# Fitting a nanobody to a charged patch of helices and loops

How does a binder grip a surface with many charges and few large hydrophobic side chains? Polar groups give up their water on binding, a cost that only well-placed partners repay. That is the problem posed by this site on a probable 2-phosphosulfolactate phosphatase from Microbacteriaceae.

Target sequence: MHDQSQYQVRFDWGVDGAARVGADVDVFVVVDVLGTDGQDGDGGIPEGYVADDVPAGVAIVAGSLRNRTAVAEWVLARQARKGERVIVAVIAVGDSGGDGIRFAVEDQFGAGAVIDALAAAGIDYCSPEAAAACASFTALRTGIGHLISASANGRRLLEQGRGHEVHLAAELDVSGEVPVVKE

Starting nanobody (VHH): QVQLVESGGGLVQAGGSLRLSCAASGATHDLRVMTWFRQAPGKEREFVAAVILPTGSTTYLPSVKGRFTISRDNAKNTVYLQMSSLKPEDTAVYYCGGFLRGSGPGGDNDIYWGQGTQVTVSS

This is the structural model for those sequences.
Amino acid sequence: MHDQSQYQVRFDWGVDGAARVGADVDVFVVVDVLGTDGQDGDGGIPEGYVADDVPAGVAIVAGSLRNRTAVAEWVLARQARKGERVIVAVIAVGDSGGDGIRFAVEDQFGAGAVIDALAAAGIDYCSPEAAAACASFTALRTGIGHLISASANGRRLLEQGRGHEVHLAAELDVSGEVPVVKE
Amino acid sequence: QVQLVESGGGLVQAGGSLRLSCAASGATHDLRVMTWFRQAPGKEREFVAAVILPTGSTTYLPSVKGRFTISRDNAKNTVYLQMSSLKPEDTAVYYCGGFLRGSGPGGDNDIYWGQGTQVTVSS
Repeated sequence: MHDQSQYQVRFDWGVDGAARVGADVDVFVVVDVLGTDGQDGDGGIPEGYVADDVPAGVAIVAGSLRNRTAVAEWVLARQARKGERVIVAVIAVGDSGGDGIRFAVEDQFGAGAVIDALAAAGIDYCSPEAAAACASFTALRTGIGHLISASANGRRLLEQGRGHEVHLAAELDVSGEVPVVKE
Repeated sequence: QVQLVESGGGLVQAGGSLRLSCAASGATHDLRVMTWFRQAPGKEREFVAAVILPTGSTTYLPSVKGRFTISRDNAKNTVYLQMSSLKPEDTAVYYCGGFLRGSGPGGDNDIYWGQGTQVTVSS
């Protein structure tokens, strides 16, 4: 097997990535730290992630730097209610262009932050892909606000006079809300 | 391995109270969640309550929220379910479950269950 299907915590990019790692997944956590096209400050889930073929019983929630711990607790509570292990796919949205997904470093940091919080909660059987995203966050955590501002999307928003959105998105663990797209 | 032993079940009149205990022993340092499920005859088992051990956060089946309280005693590795305002429909075998931290590729489910304790609520 040359995929992530053996792991409890998986990581990939975009809608196609969700399909690649989504076998038997209980929860998708979709991460879009700076949003696209002026989404609200909490970073809602882009359209396209609510696919008609998502099975009943699969949850889709929004994760970010702001709610990473709340997301981990939400997942752990779902595991407790299920009475079985839950499988989690953390999906970094990235930038969408006409030809596919462009890398957005802030979404890797947000995904890594969620994976780190899941591990702290004991949901830690991570694929190498998830572990690498986690390591990128933990290694750079103390500078995360600067790194978000200095990212390509961060600089674009600052040039547009939208620096307040960048600063809000970079705040760590300040929200207890978990936006649920599908339960 | 972890062993879970429930106690405190019994017969009680409607409106009464019981306190269930679940004592954990063995390799308990890896426990992350302790949970209560129940199963009435002829029905599927049903989640009742859970406590997330690192944070103390709790969650409940909506029909028992406000009547049941899950709590823990870390010094004794024991979790309690305080049940009040009991109704005949709460009659079931109550099972304690423990979720351990996941480990290693291809590992078994790290979920352990007790043998159960009978709760009977008479009208």

All structures and binding outcomes here come from computation, and none is a measurement. Numbering runs sequentially along each chain, without an antibody scheme.

At the start, the binder's CDR2 meets the target helix bearing E73 and L76, framework F37 and F47 rest on target A80, R81 and G83, and CDR3 lies across target loops containing R85, D124 and Y125. Every substitution is in the binder. Each mutant is made from and compared with the template, the best design so far, which changes only where stated.

## CDR3 and the flanking contacts

Would the P105F mutant bind the target more weakly than the template, or more strongly?

Prediction: Probably neither; roughly equally. In CDR3, P105 packs against target Y125, whereas phenylalanine finds no lasting partner. Binder W113 gains contact with target G83, and binder T55 loses its hydrogen bond to target E73. The proline's packing seems dispensable.

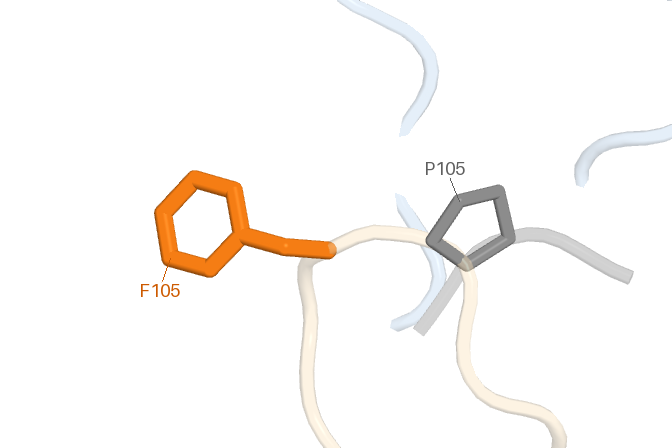
P105F, with the old binder laid onto the new pose, the old side chain gray and the new one orange; target residues, blue in these close-ups, are too distant to be drawn. The close-ups each come from a single predicted structure, whose polar contacts are dashed; a bond that most other predictions lack is treated as absent in the text.

What happens to binding when the binder carries G102W?

Prediction: Binding probably deteriorates. G102 only grazes target R85, G122 and D124. Tryptophan packs against target Y7, Q8, R85, I87 and Y125, but binder D110 loses its salt bridge to R85. The bulky ring may disrupt more polar pairing than its packing repays.

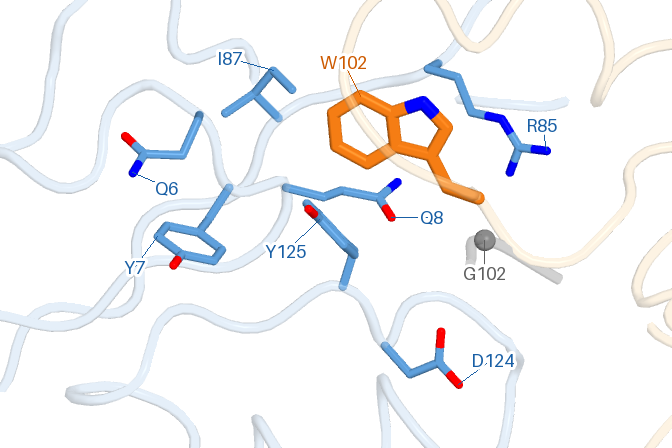
G102W amid target Y7, Q8, R85, I87, D124 and Y125.

How does I111T affect affinity for the target?

Prediction: Affinity decreases. I111, late in CDR3, packs against target E84, while threonine merely brushes target G83. The smaller, more polar side chain plausibly covers this loop less well.

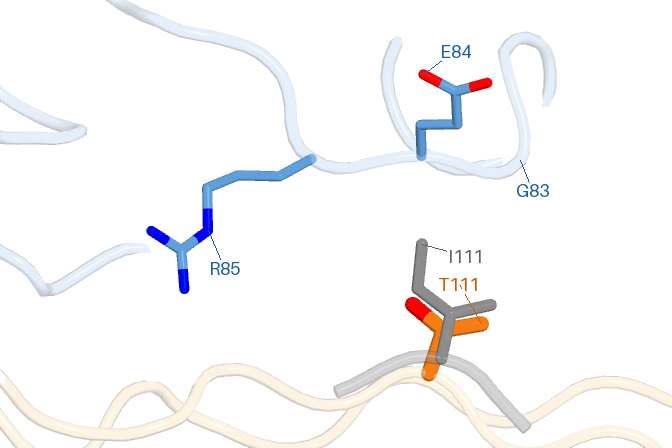
I111T beside target G83, E84 and R85.

Would P105G weaken binding or strengthen it?

Prediction: Probably neither. Glycine trades proline's packing on target Y125 for a backbone hydrogen bond to it, while binder R101 and W113 gain contact with target G122 and G83, respectively. Position 105 appears tolerant of both large and small residues.

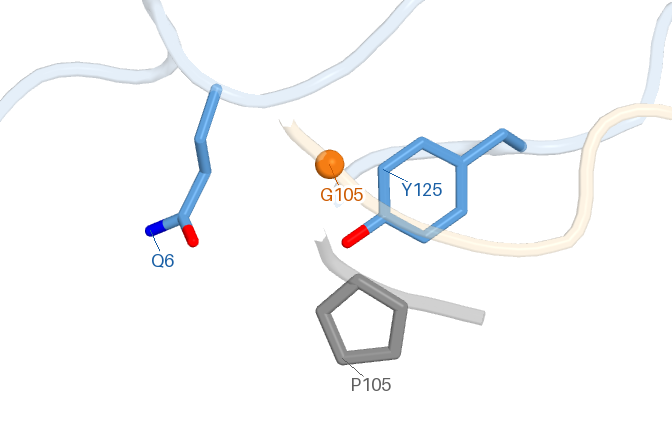
P105G with target Q6 and Y125.

What happens to binding with I52P and I111L together?

Prediction: Binding probably deteriorates sharply. In the template, I52 of CDR2 packs on target L76 and I111 on target E84. The mutant has no reliable pose, so its contacts cannot be read. Proline might distort CDR2, but neither substitution can be blamed individually.

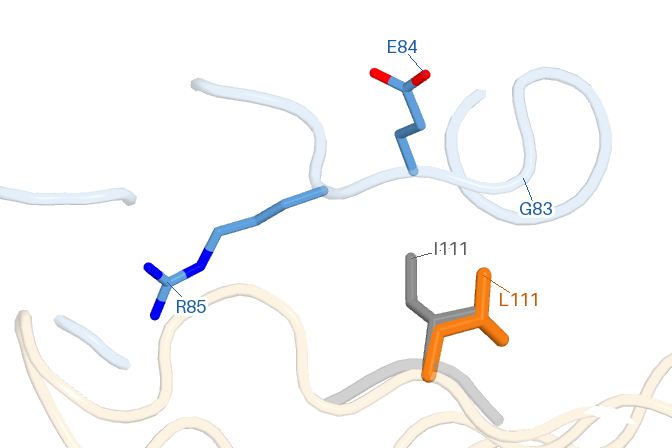
I111L, from the double mutant, with target G83, E84 and R85.

What is the effect of R101Y on affinity?

Prediction: Affinity decreases. R101 in CDR3 packs against target D124 and forms a salt bridge with it. Tyrosine lies on target A120 and G122 instead, and the pose shifts, parting binder R32 from target G122 and binder I111 from target E84. The charge pair probably helps hold the binder in register.

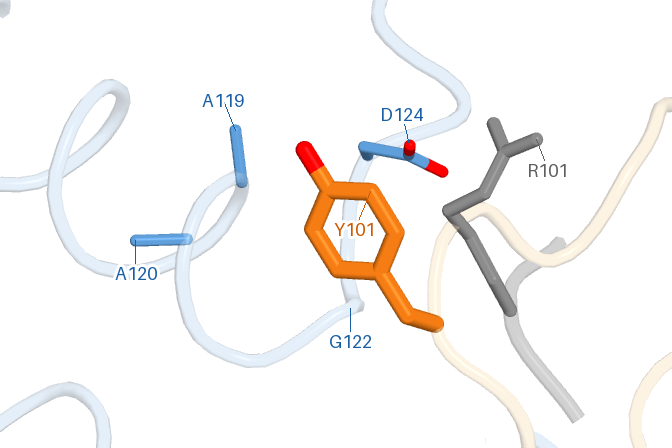
R101Y near target A119, A120, G122 and D124.

Would the G102T mutant bind more weakly or more strongly?

Prediction: Much more strongly, most likely. Where glycine hardly touches the target, threonine packs on target Q8 and R85 and hydrogen-bonds to Q8 and the backbone of target G122, D124 and Y125. Its own backbone pairs with that of G122 and D124, and binder G104 gains a backbone hydrogen bond to R85. Unlike tryptophan, a compact residue with a hydroxyl seems to fit this recess while satisfying its polar groups. G102T joins the template.

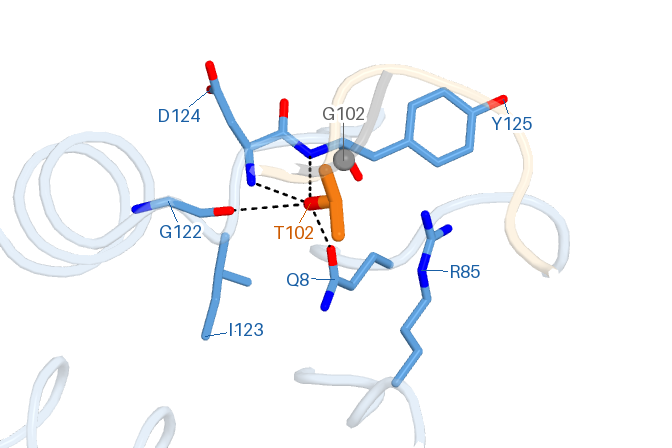
G102T among target Q8, R85 and the G122 to Y125 loop.

What happens to binding when CDR3 carries N109P?

Prediction: Binding probably deteriorates. Neither residue makes sustained contact with the target. Yet binder T102, though gaining packing on target Y125, loses a hydrogen bond to the target D124 backbone, and binder G104 loses its bond to target R85. Proline restricts the backbone and may bend the loop unfavorably from a distance.

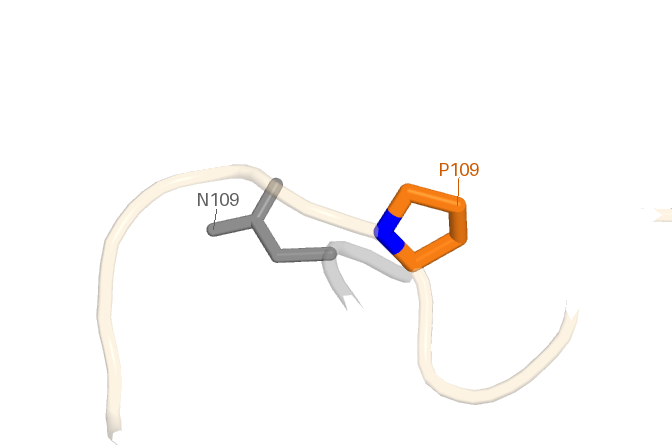
N109P, with no target residue near enough to be drawn.

How do T55S and G107P together affect affinity?

Prediction: Affinity increases. In this template, T55 of CDR2 scarcely reaches target E73, whereas serine hydrogen-bonds to it. Position 107 stays clear of the target as either glycine or proline, though proline may stiffen CDR3. Either substitution could be responsible, and both enter the template.

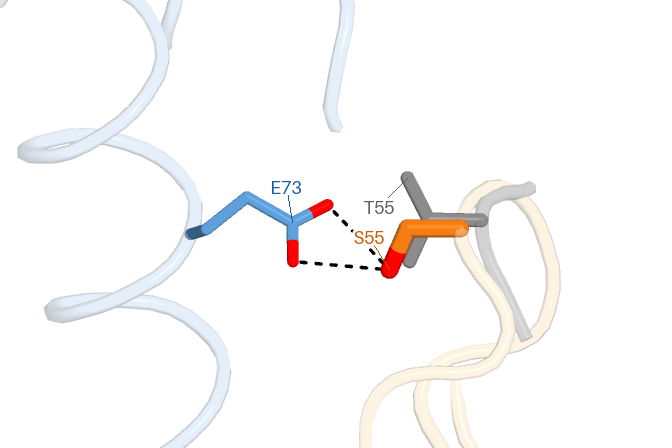
T55S, from the double mutant, beside target E73.

## CDR3 along the target loops

Would G104W weaken binding or strengthen it?

Prediction: Probably neither. Glycine's backbone hydrogen bond to target R85 disappears, and tryptophan only skims target Y7, D124, Y125 and C126. Binder T59 loses its bond to target R81 and binder T102 its packing on R85. New packing by binder P107 on Y125 and binder I111 on R85 may compensate.

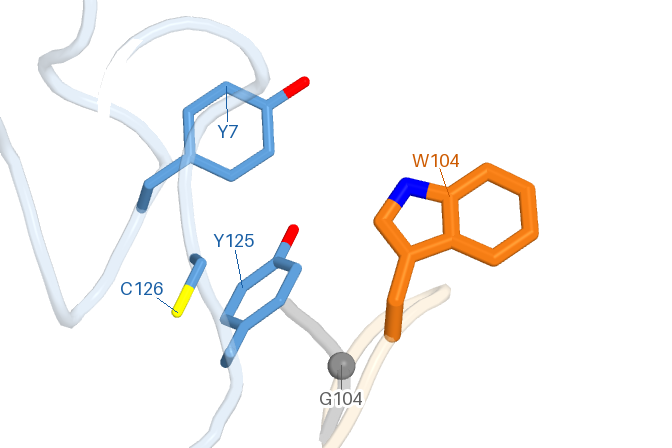
G104W with target Y7, Y125 and C126, the old binder laid onto the new pose.

What happens to binding with I111Y?

Prediction: Binding probably stays level. I111 now only brushes target G83, and tyrosine does the same, while small gains and losses elsewhere seem to cancel. Given the earlier threonine result, this position may prefer some bulk, although the templates differ.

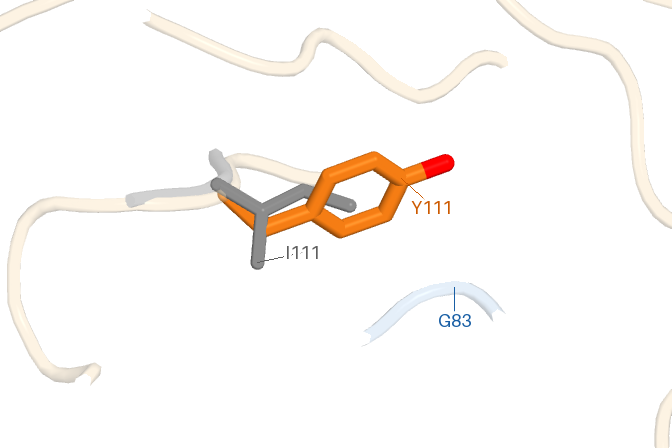
I111Y beside target G83.

What is the combined effect of T102R and I111L on affinity?

Prediction: Affinity decreases greatly. Threonine's hydrogen bonds to target Q8, G122 and D124 vanish, and arginine packs on target Y125 with its positive charge close to target R85. Leucine, much like isoleucine, only grazes target G83 and E84. Binder S57 and T59 also lose their hydrogen bonds to the target helix. Lost bonds and repulsion at 102 are a plausible cause, but I111L is never tested alone.

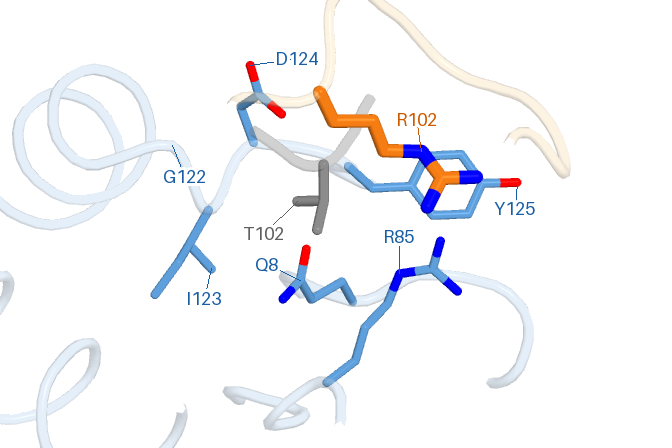
T102R, from the double mutant, among target Q8, R85 and the G122 to Y125 loop.

## The target helices and the neighboring acidic loop

Would the P54R mutant bind more weakly or more strongly?

Prediction: More strongly, most likely. P54 in CDR2 has no stable target contact. Arginine forms a salt bridge with target E73, hydrogen-bonds to the target A120 backbone and packs on target A121. Its reach and charge let it link two helices, apparently outweighing lost contacts of binder V33 with target A80 and binder R101 with target A119. P54R joins the template.

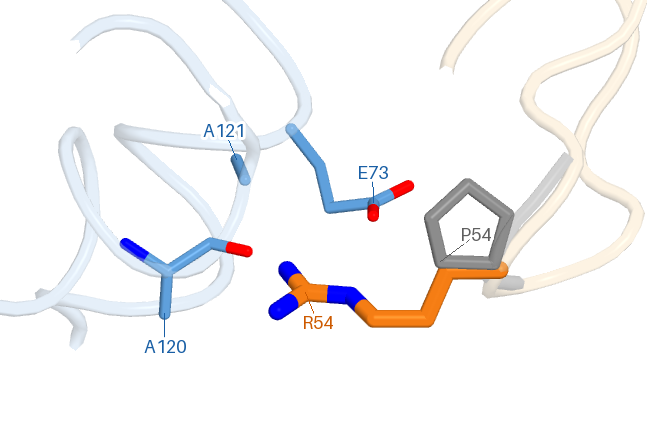
P54R with target E73, A120 and A121.

What happens to binding when this template carries R101Y?

Prediction: Binding probably deteriorates sharply. Tyrosine keeps arginine's packing on target G122 but cannot form its salt bridge to target D124. Binder R32 again leaves G122, and binder T102 loses a hydrogen bond to the D124 backbone. A predicted loss in both templates suggests that the charge pair supports its neighbors too.

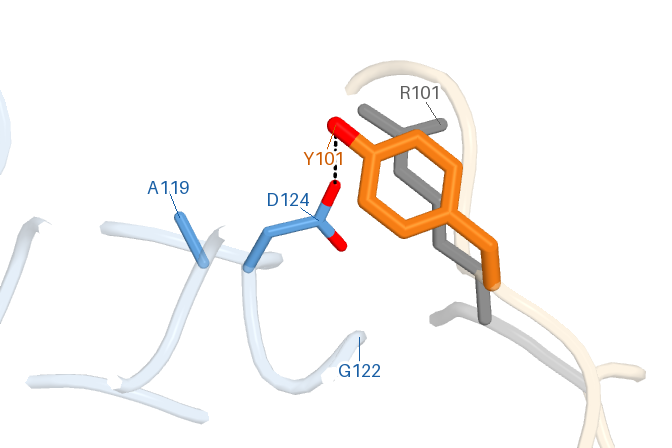
R101Y near target A119, G122 and D124.

How does S103D in CDR3 affect affinity?

Prediction: There is no discernible effect. Serine and aspartate both make only glancing contact with target D124 and Y125. Binder T102 loses some contact with target Q8 and D124, and binder G106 loses a backbone hydrogen bond to target R85. The contacts do not explain why this costs so little.

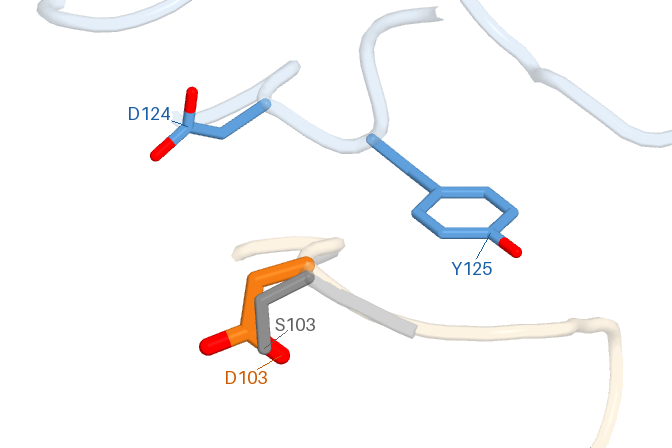
S103D beside target D124 and Y125.

Would I52R weaken binding or strengthen it?

Prediction: It most likely weakens binding greatly. I52 packs against target E73 and L76, while the arginine mutant yields no trustworthy pose. A nearby acid is evidently no guarantee that arginine will fit; this spot probably needs a compact, hydrophobic side chain.

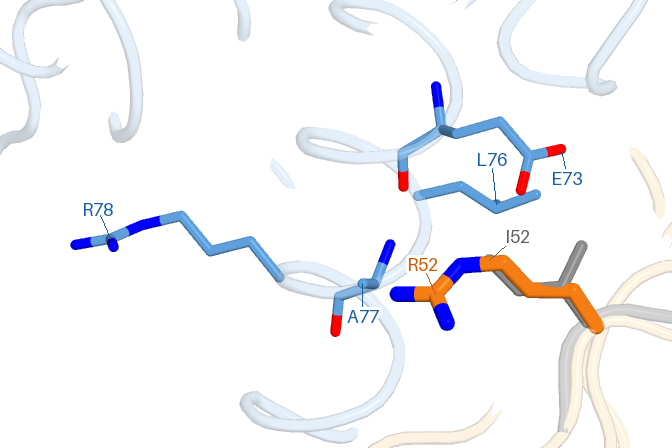
I52R laid onto the earlier design's pose, with target E73, L76, A77 and R78.

What happens to binding with G104R?

Prediction: Binding probably deteriorates. Glycine's backbone hydrogen bond to target R85 is lost, and arginine only brushes target Y125. Binder T59 and T102 lose contact with target R81 and R85, respectively. Tryptophan suffers these losses too without a predicted penalty, so the difference may lie in missing compensatory packing or in positive charge near R85.

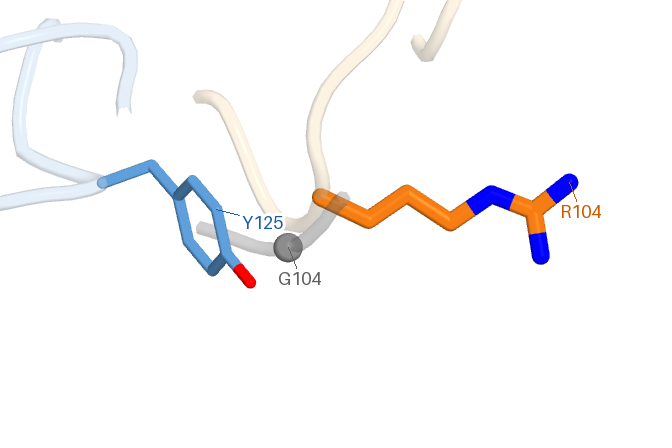
G104R beside target Y125.

What is the effect of R32E in CDR1 on affinity?

Prediction: Affinity decreases. Arginine packs on target G122, and glutamate on both A121 and G122. CDR3 contacts rearrange, however: backbone hydrogen bonds to target R85 pass from binder G104 and G106 to L100 and P107, and binder T102 loses a bond to the target D124 backbone. Reversing the charge near this acidic loop may unsettle the fit.

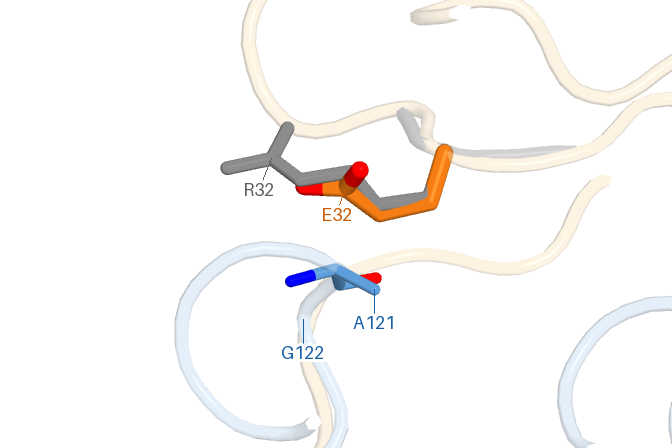
R32E with target A121 and G122.

## The whole interface

The best design carries P54R, T55S, G102T and G107P. It is predicted to bind far better than the starting nanobody, with a confidently modelled interface.

Final sequence: QVQLVESGGGLVQAGGSLRLSCAASGATHDLRVMTWFRQAPGKEREFVAAVILRSGSTTYLPSVKGRFTISRDNAKNTVYLQMSSLKPEDTAVYYCGGFLRTSGPGPDNDIYWGQGTQVTVSS

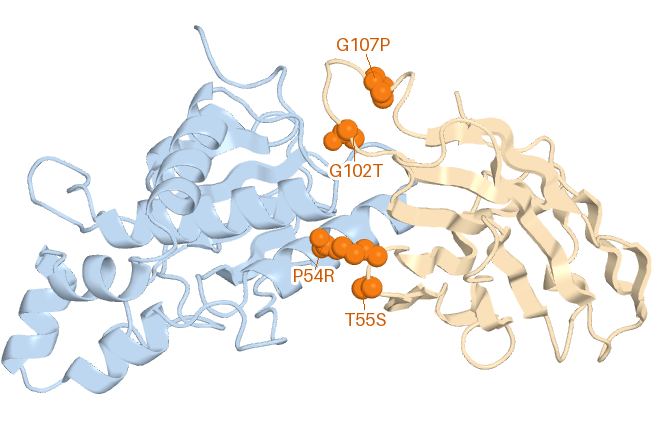
The final complex, target pale blue and binder pale orange, with side chains that differ from the start shown as orange spheres.

The predictions favor a small hydroxyl-bearing residue at binder 102, where threonine hydrogen-bonds to target Q8 and the backbone of G122 and D124. They favor arginine at binder 101 against target D124, and at binder 54 against target E73, which binder S55 also engages. Binder D110 and the backbones of G104 and G106 meet target R85. A hydrophobic isoleucine at binder 52 suits target L76, while binder F37, F47 and F99 cover the target stretch from Q79 to E84, although these phenylalanines are never varied.

Binder positions 103 and 105 look tolerant, and 111 accepts isoleucine or tyrosine. The predictions argue against bulk at 102, tyrosine at 101, arginine at 52 or 104, glutamate at 32, proline at 109 and threonine at 111. Overall, they favor precisely placed hydrogen bonds and opposite charges over added contact area.